Side-chain replacements in a nanobody against a DUF7793 protein

The target is a DUF7793 domain-containing protein from Archangiaceae, and the sequence used here may represent a single domain of it.

Target sequence: MEVRSQSIWRDGDGIIRAKMKPGIEIGLEDAREAVRAIAGLCEGIQRPVLVDMTALRAMDRAARVYFAGPETAQVESAAALIVSSPLTRAIGNFFMGLNKPLFPTRLFTSEAEALAWLKTFLR

Starting nanobody sequence: QVQLVETGGGLVQPGGSLRLSCTASGFLDRVPQMTWYRQAPGKQRELVAVIHLTADFSNYTDSVRGRFTISRDNTKNMVYLQMNSLKPEDTAVYYCNVPLNTSWGQGTQVTVSS

A model of the two together, with the target as the first chain:
């Protein structure tokens, strides 16, 4: 499914996939919309999420707080953040160190390694 | 739905300690996390602490960080909240729950009063 900031779907293993759209700055309402979409795809159970951040340009503080917070923690059992550049790695590291997500979160440069880690959170 | 039972609340002086216990009817070992919440009179229920049951991970809301410790005993299928250095603003009914479960237990009352 498509929301303003990203494409979001559930894959065949039950992992939620999110791909950031190019040129988007993510604000609070984008974060709320994304988490609502994830909740709809979870079908009543918490699921691991793979977030492809490689196209991301900016995410404001309110969005980061929301993504790290209790509403997101209801639907996400873990998050793997795919980063590819010094910019996206810096955003990811800032998110991890300052916002301190309420669920296991790790940065990856390899989708295969990210998926392997996320599978340990499947039921 | 999972049924939750909270115990261990009571009346305590400021600076005191309490240990809350949470048990769930059903398969706690298949649930990815357990969360403690609290609700003070006239306020919305708020997250206090979270522990992941399948990973080495726990976290806390800022107002309790350093004072409260969430833990689990896998042999007893129980989750605990150790509350130290209690303050009057910690007064609330405390609940535990699992993600996306809408069936709340009765909670356990914690009252911190001089």

The site on the target combines helix and loop residues. It takes in the stretch around Ile45 and Gln46, the region from Pro70 to Ser77, a largely hydrophobic loop from Lys100 to Pro104, and Phe121 and Arg123. Numbering runs sequentially along each chain, without an antibody scheme. All structures and binding outcomes here come from computation, and none is measured.

In the starting nanobody, Pro32 and Gln33 of CDR1 and Pro99 of CDR3 gather around target Gln46. CDR2 covers the hydrophobic loop, and binder Leu100 lies against target Gly44, Ile45 and Gln74. Each trial is made from, and compared with, the best design so far, called the parent sequence.

Trial 1 changes Pro32 to Asn in CDR1 and Thr54 to Tyr in CDR2, and predicted binding is improved. Pro32 rests on target Gln46, whereas Asn32 hydrogen bonds to target Arg123. Thr54 has no lasting partner, but Tyr54 lies against the same arginine and hydrogen bonds to it, as does the backbone of binder Asp29. Engaging Arg123 plausibly explains the gain, though the two replacements are not separated here. Both enter the parent sequence.

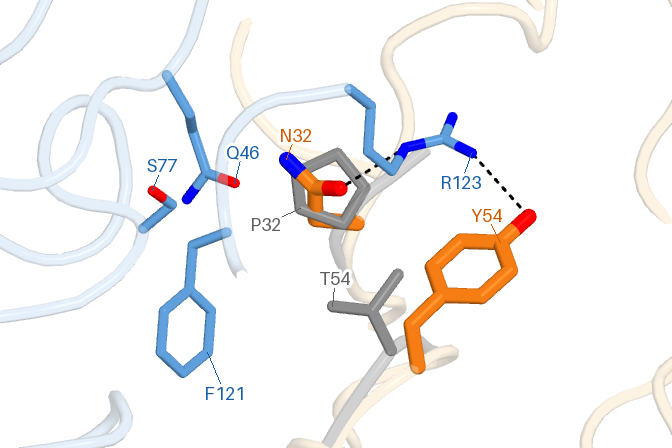
Pro32 to Asn and Thr54 to Tyr, with old side chains in gray, new ones in orange, and target Gln46, Ser77, Phe121 and Arg123 in blue. Throughout, dashed lines are the polar contacts of just the one model drawn; the discussion ignores those that don't recur across predictions.

Trial 2, Val50 to Ile in CDR2, comes out behind in the prediction. Valine sits against target Leu102, while the larger isoleucine only grazes Leu102 and Ala73. Other contacts change too, including loss of the hydrogen bond from binder Asn59 to the target Lys100 backbone. The extra carbon may disturb how CDR2 settles in this background. Val50 stays.

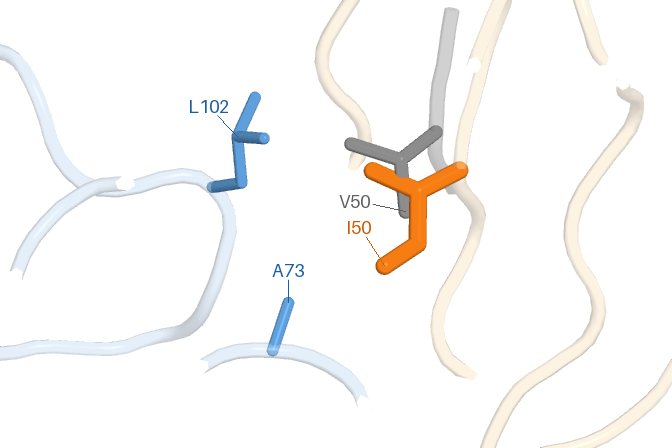
Val50 to Ile, with target Ala73 and Leu102.

Trial 3 takes Tyr54 to Phe and leaves predicted binding essentially unchanged. The hydrogen bond to target Arg123 disappears with the hydroxyl, but the ring still lies against the arginine. This suggests that the hydroxyl adds little. The parent sequence keeps Tyr54.

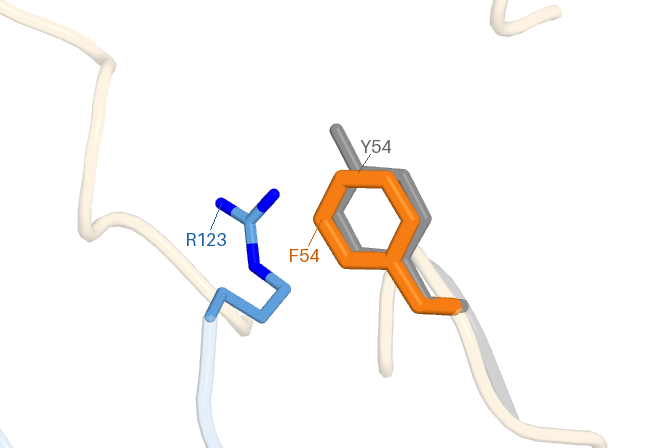
Tyr54 to Phe, with target Arg123.

In trial 4, Asn32 to Thr is expected to reduce affinity. Threonine still touches target Arg123, but its hydrogen bond goes to target Gln46 instead. The longer amide of asparagine seems better placed to accept a bond from the arginine, and Asn32 is retained.

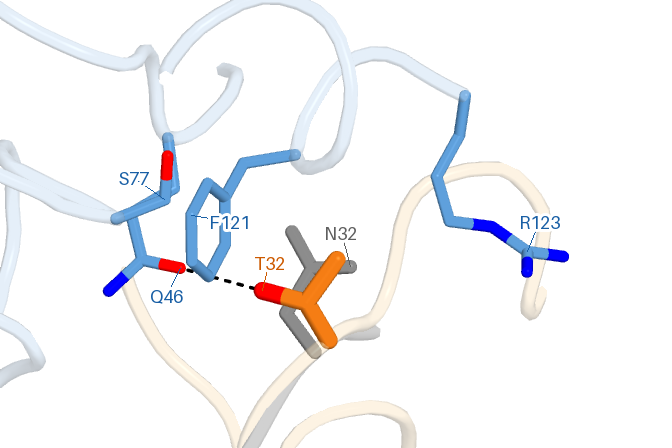
Asn32 to Thr, with target Gln46, Ser77, Phe121 and Arg123.

Trial 5 combines Gln33 to Asp, Val50 to Tyr and Leu100 to Phe, and the variant is predicted to bind more weakly. Asp33 keeps a hydrogen bond to target Gln46 but loses the packing that glutamine provides. Tyr50 extends from target Leu102 to Phe103 and Pro104, and Phe100 adds target Gln46 and Val75. Broader contact is therefore no guarantee of a gain. Partly burying a carboxylate or crowding CDR2 could be costly, but neither is tested alone. All three are dropped.

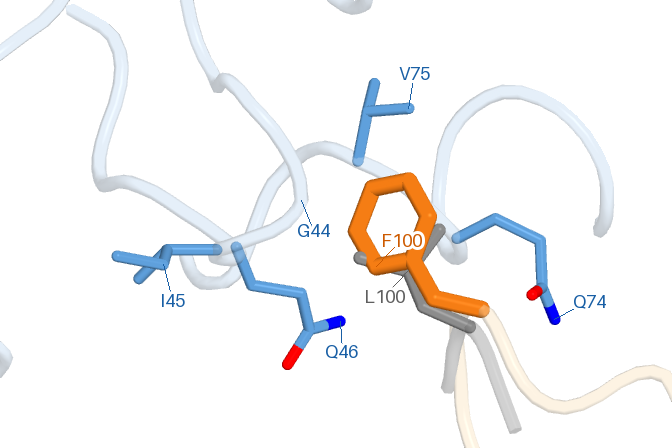
Leu100 to Phe, with target Gly44, Ile45, Gln46, Gln74 and Val75.

Trial 6 pairs Phe57 to Met in CDR2 with Pro99 to Tyr in CDR3, and predicted binding is sharply reduced. In the parent sequence, Phe57 covers target Leu102, Phe103 and Pro104, while Pro99 meets target Gln46 and Gln74. The variant cannot be placed reliably on the target, so its contacts are unknown. Losing the flat aromatic face, the backbone restraint of proline, or both could be responsible. Neither replacement is kept.

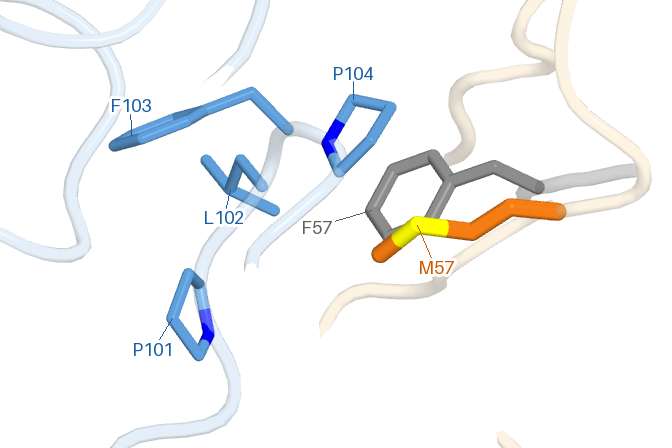
Phe57 to Met, with target Pro101, Leu102, Phe103 and Pro104.

Trial 7, Val50 to Leu with Pro99 to Asp, falls far behind in the prediction. Again no trustworthy complex emerges to show what becomes of the contacts with target Leu102, Gln46 and Gln74. Removal of Pro99 is shared with trial 6, which casts suspicion on it without isolating it. The parent sequence stands.

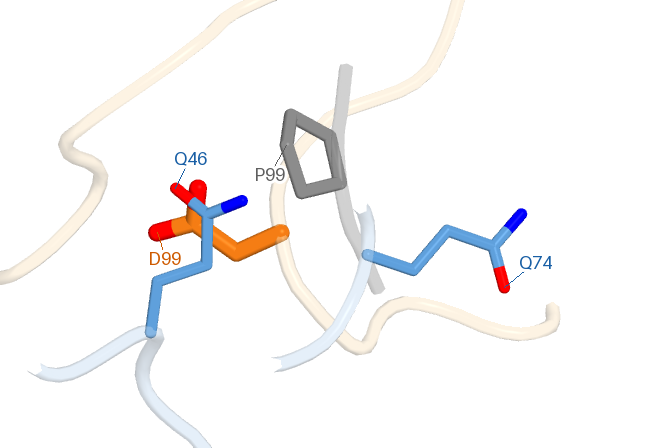
Pro99 to Asp, with target Gln46 and Gln74.

Trial 8 changes Tyr54 to Ser, and the nanobody is predicted to bind more weakly. The short serine makes no persistent contact, whereas tyrosine lies along target Arg123. Since phenylalanine is tolerated here, the useful feature appears to be the ring, which offers a broad surface to an arginine side chain. Tyr54 remains.

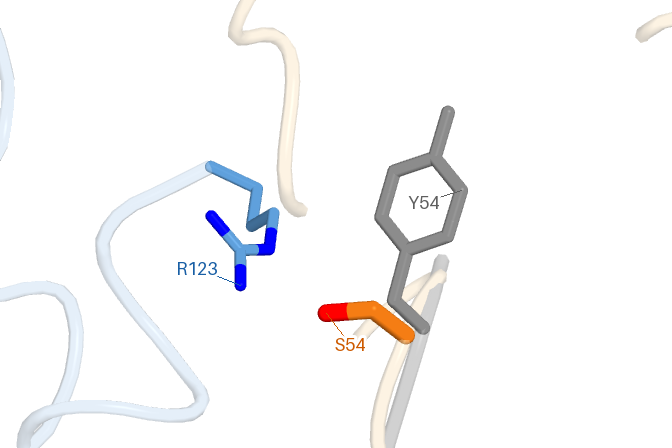
Tyr54 to Ser, with target Arg123.

In trial 9, Gln33 to Ser is expected to enhance affinity. Glutamine both presses against target Gln46 and hydrogen bonds to it, while serine hardly reaches it. Neighboring binder Asn32, however, gains a hydrogen bond to Gln46, and binder Asn59 loses its contact with target Leu102. A small neutral residue may let CDR1 settle more comfortably, although the contacts alone do not account for the gain. Ser33 is carried forward.

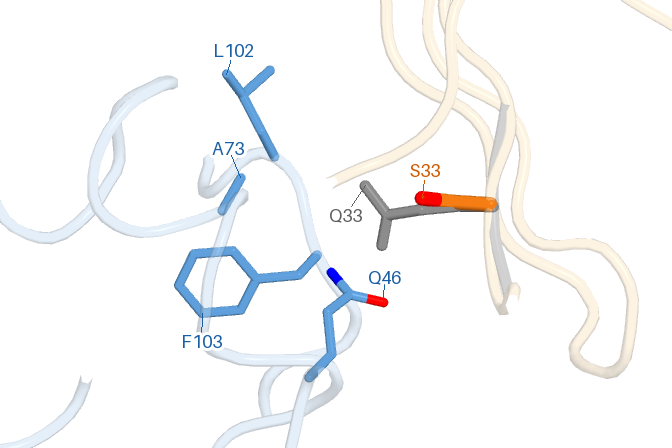
Gln33 to Ser, with target Gln46, Ala73, Leu102 and Phe103.

Trial 10 makes the single replacement Leu100 to Phe, and the prediction is about level with the parent sequence. The ring keeps target Gly44 and Ile45 and adds Cys42, Gln46 and Val75, but the residue gives up its packing and backbone hydrogen bond with target Gln74. Binder Tyr37 picks up a bond to that glutamine. Gains and losses seem to cancel, and Leu100 stays.

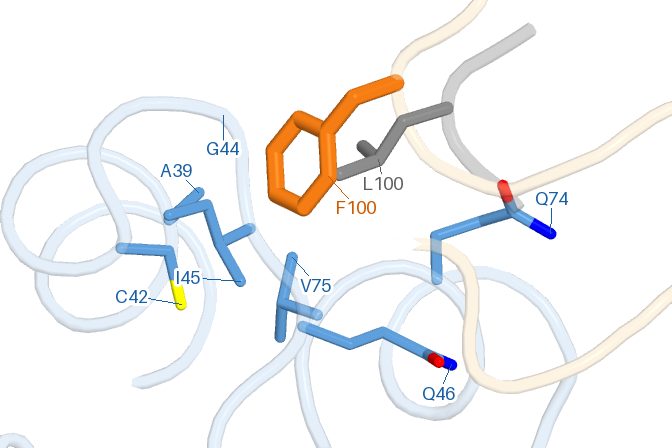
Leu100 to Phe, with target Cys42, Gly44, Ile45, Gln46, Gln74 and Val75.

Trial 11, Asn59 to Leu in CDR2, is predicted to bind much more weakly. Asparagine hydrogen bonds to the backbone of target Pro101. Leucine is similar in size and touches target Leu102, but its side chain cannot donate a hydrogen bond. Even this hydrophobic loop apparently needs a polar partner for its exposed backbone. Asn59 is kept.

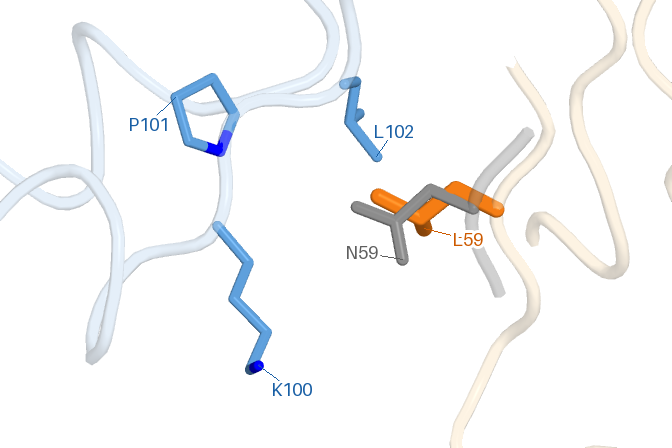
Asn59 to Leu, with target Lys100, Pro101 and Leu102.

With His52 to Gln in CDR2, trial 12 comes out ahead in the prediction. Glutamine preserves the contact that histidine makes with target Pro104 and adds a hydrogen bond to the target Ser77 backbone. Meanwhile, the bond to target Gln46 passes from binder Asn32 to Ser33. A flexible side chain may span Ser77 and Pro104 more easily than a rigid ring. Gln52 joins the parent sequence.

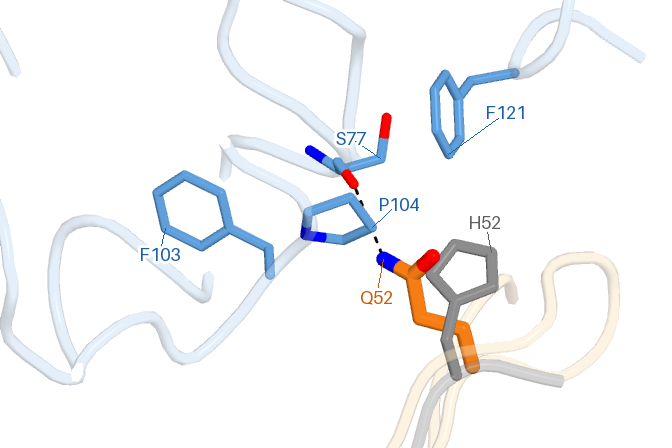
His52 to Gln, with target Ser77, Phe103, Pro104 and Phe121.

Trial 13 changes Ala55 to Leu in CDR2 and Leu100 to Ser in CDR3, and predicted binding is greatly reduced. Ala55 touches target Phe121, whereas Leu55 meets target Ser77, and Ser100 holds none of the leucine contacts with target Gly44, Ile45 and Gln74. The nanobody shifts position, and its Asp29 and Asn32 lose their bonds to target Arg123. Either a missing hydrophobic anchor at 100 or added bulk at 55 could drive the movement. Both replacements are discarded.

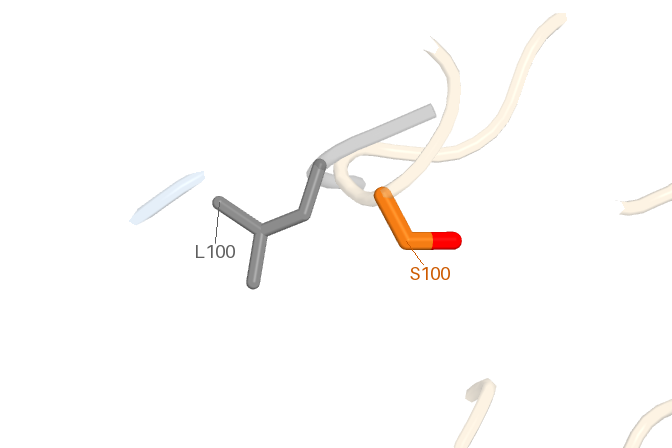
Leu100 to Ser, with the old binder laid onto the new pose and no target residue near enough to draw.

Trial 14, Arg30 to Lys in CDR1, makes no appreciable difference to predicted binding. Both side chains lean on target Ile45, probably through the hydrocarbon stem they have in common, so the kind of charged tip seems to matter little. Arg30 stays in the parent sequence.

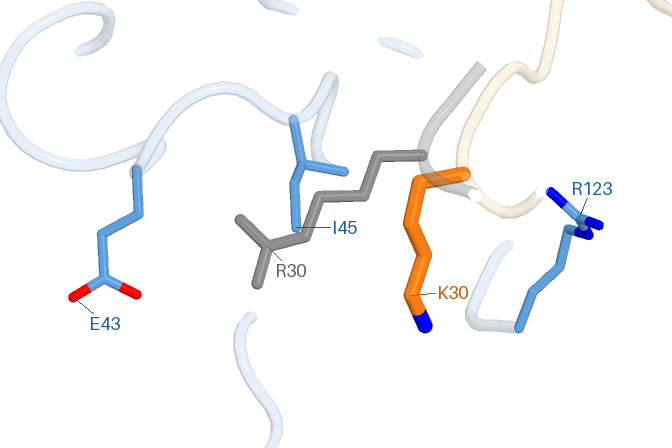
Arg30 to Lys, with target Glu43, Ile45 and Arg123.

Trial 15 combines Val50 to Ile, Gln52 to Met and Leu100 to Phe, and the variant is predicted to bind more tightly. Ile50 maintains contact with target Leu102, and Met52 spans target Ser77 and Pro104 without the hydrogen bond of glutamine. Phe100 trades target Gln74 for Cys42 and Val75 while keeping Gly44 and Ile45. Elsewhere, binder Thr35 bonds to target Gln74, Asn32 bonds to the target Gln46 backbone, and framework Leu47 meets target Pro70. In earlier backgrounds Ile50 alone is unfavorable and Phe100 alone is neutral, so the gain may come from Met52 or from the way the three fit together. All are carried forward.

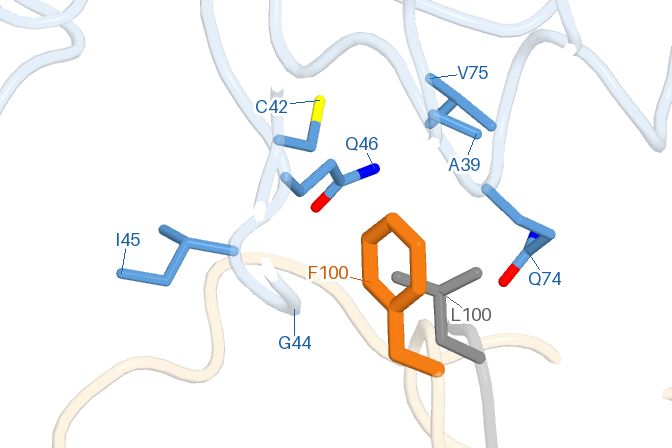
Leu100 to Phe, with target Ala39, Cys42, Gly44, Ile45, Gln46, Gln74 and Val75.

Trial 16 combines Ala55 to Gly, Pro99 to Gly and Phe100 to Leu, which together are expected to reduce affinity severely. The original residues touch target Phe121, Gln46 and Gln74, and the patch around Ile45, respectively, but the variant yields no dependable bound arrangement for comparison. Leucine serves at 100 in earlier parent sequences, so loosening of the loops by the glycines is the likelier cause. None is adopted.

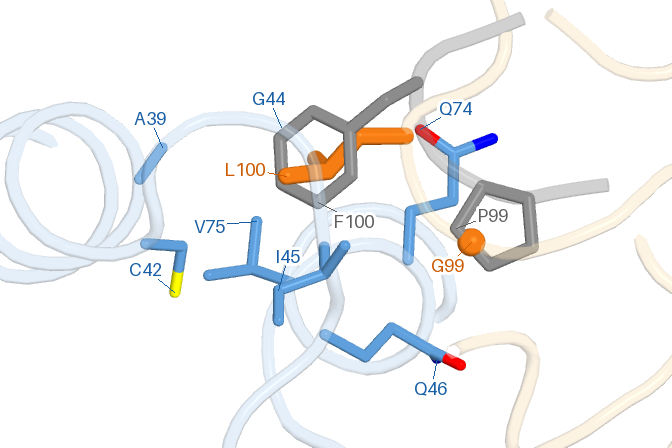
Phe100 to Leu and Pro99 to Gly, with target Cys42, Gly44, Ile45, Gln46, Gln74 and Val75.

The best design overall is that of trial 15, which carries Asn32, Ser33, Ile50, Met52, Tyr54 and Phe100. Its interface is modelled with confidence, and it is predicted to bind far more tightly than the starting nanobody.

Final sequence: QVQLVETGGGLVQPGGSLRLSCTASGFLDRVNSMTWYRQAPGKQRELVAIIMLYADFSNYTDSVRGRFTISRDNTKNMVYLQMNSLKPEDTAVYYCNVPFNTSWGQGTQVTVSS

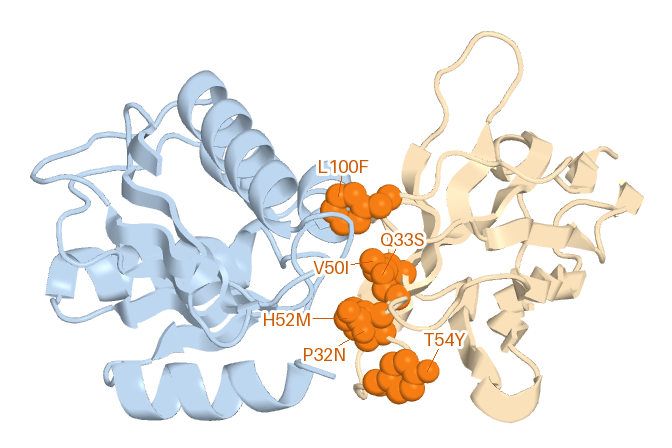
The whole final complex, with the target in pale blue, the binder in pale orange, and side chains that differ from the start as orange spheres.

The predictions favor a binder that covers two hydrophobic patches and engages target Arg123. Binder Leu47, Ile50 and Phe57 surround target Leu102, and a large nonpolar residue at binder position 100, leucine or phenylalanine, covers the patch around target Ile45. The arginine is best met by an aromatic ring at binder position 54 and asparagine at 32. Also favored in the binder are an amide at 59 to bond with the target backbone, a small serine at 33, and a flexible glutamine or methionine at 52 reaching target Ser77 and Pro104.

The same predictions argue against leucine at 59, threonine at 32, serine at 54, and isoleucine at 50 without accompanying changes. Pro99, Phe57 and Ala55 are best preserved, as is bulk at 100, although that evidence comes only from combined replacements.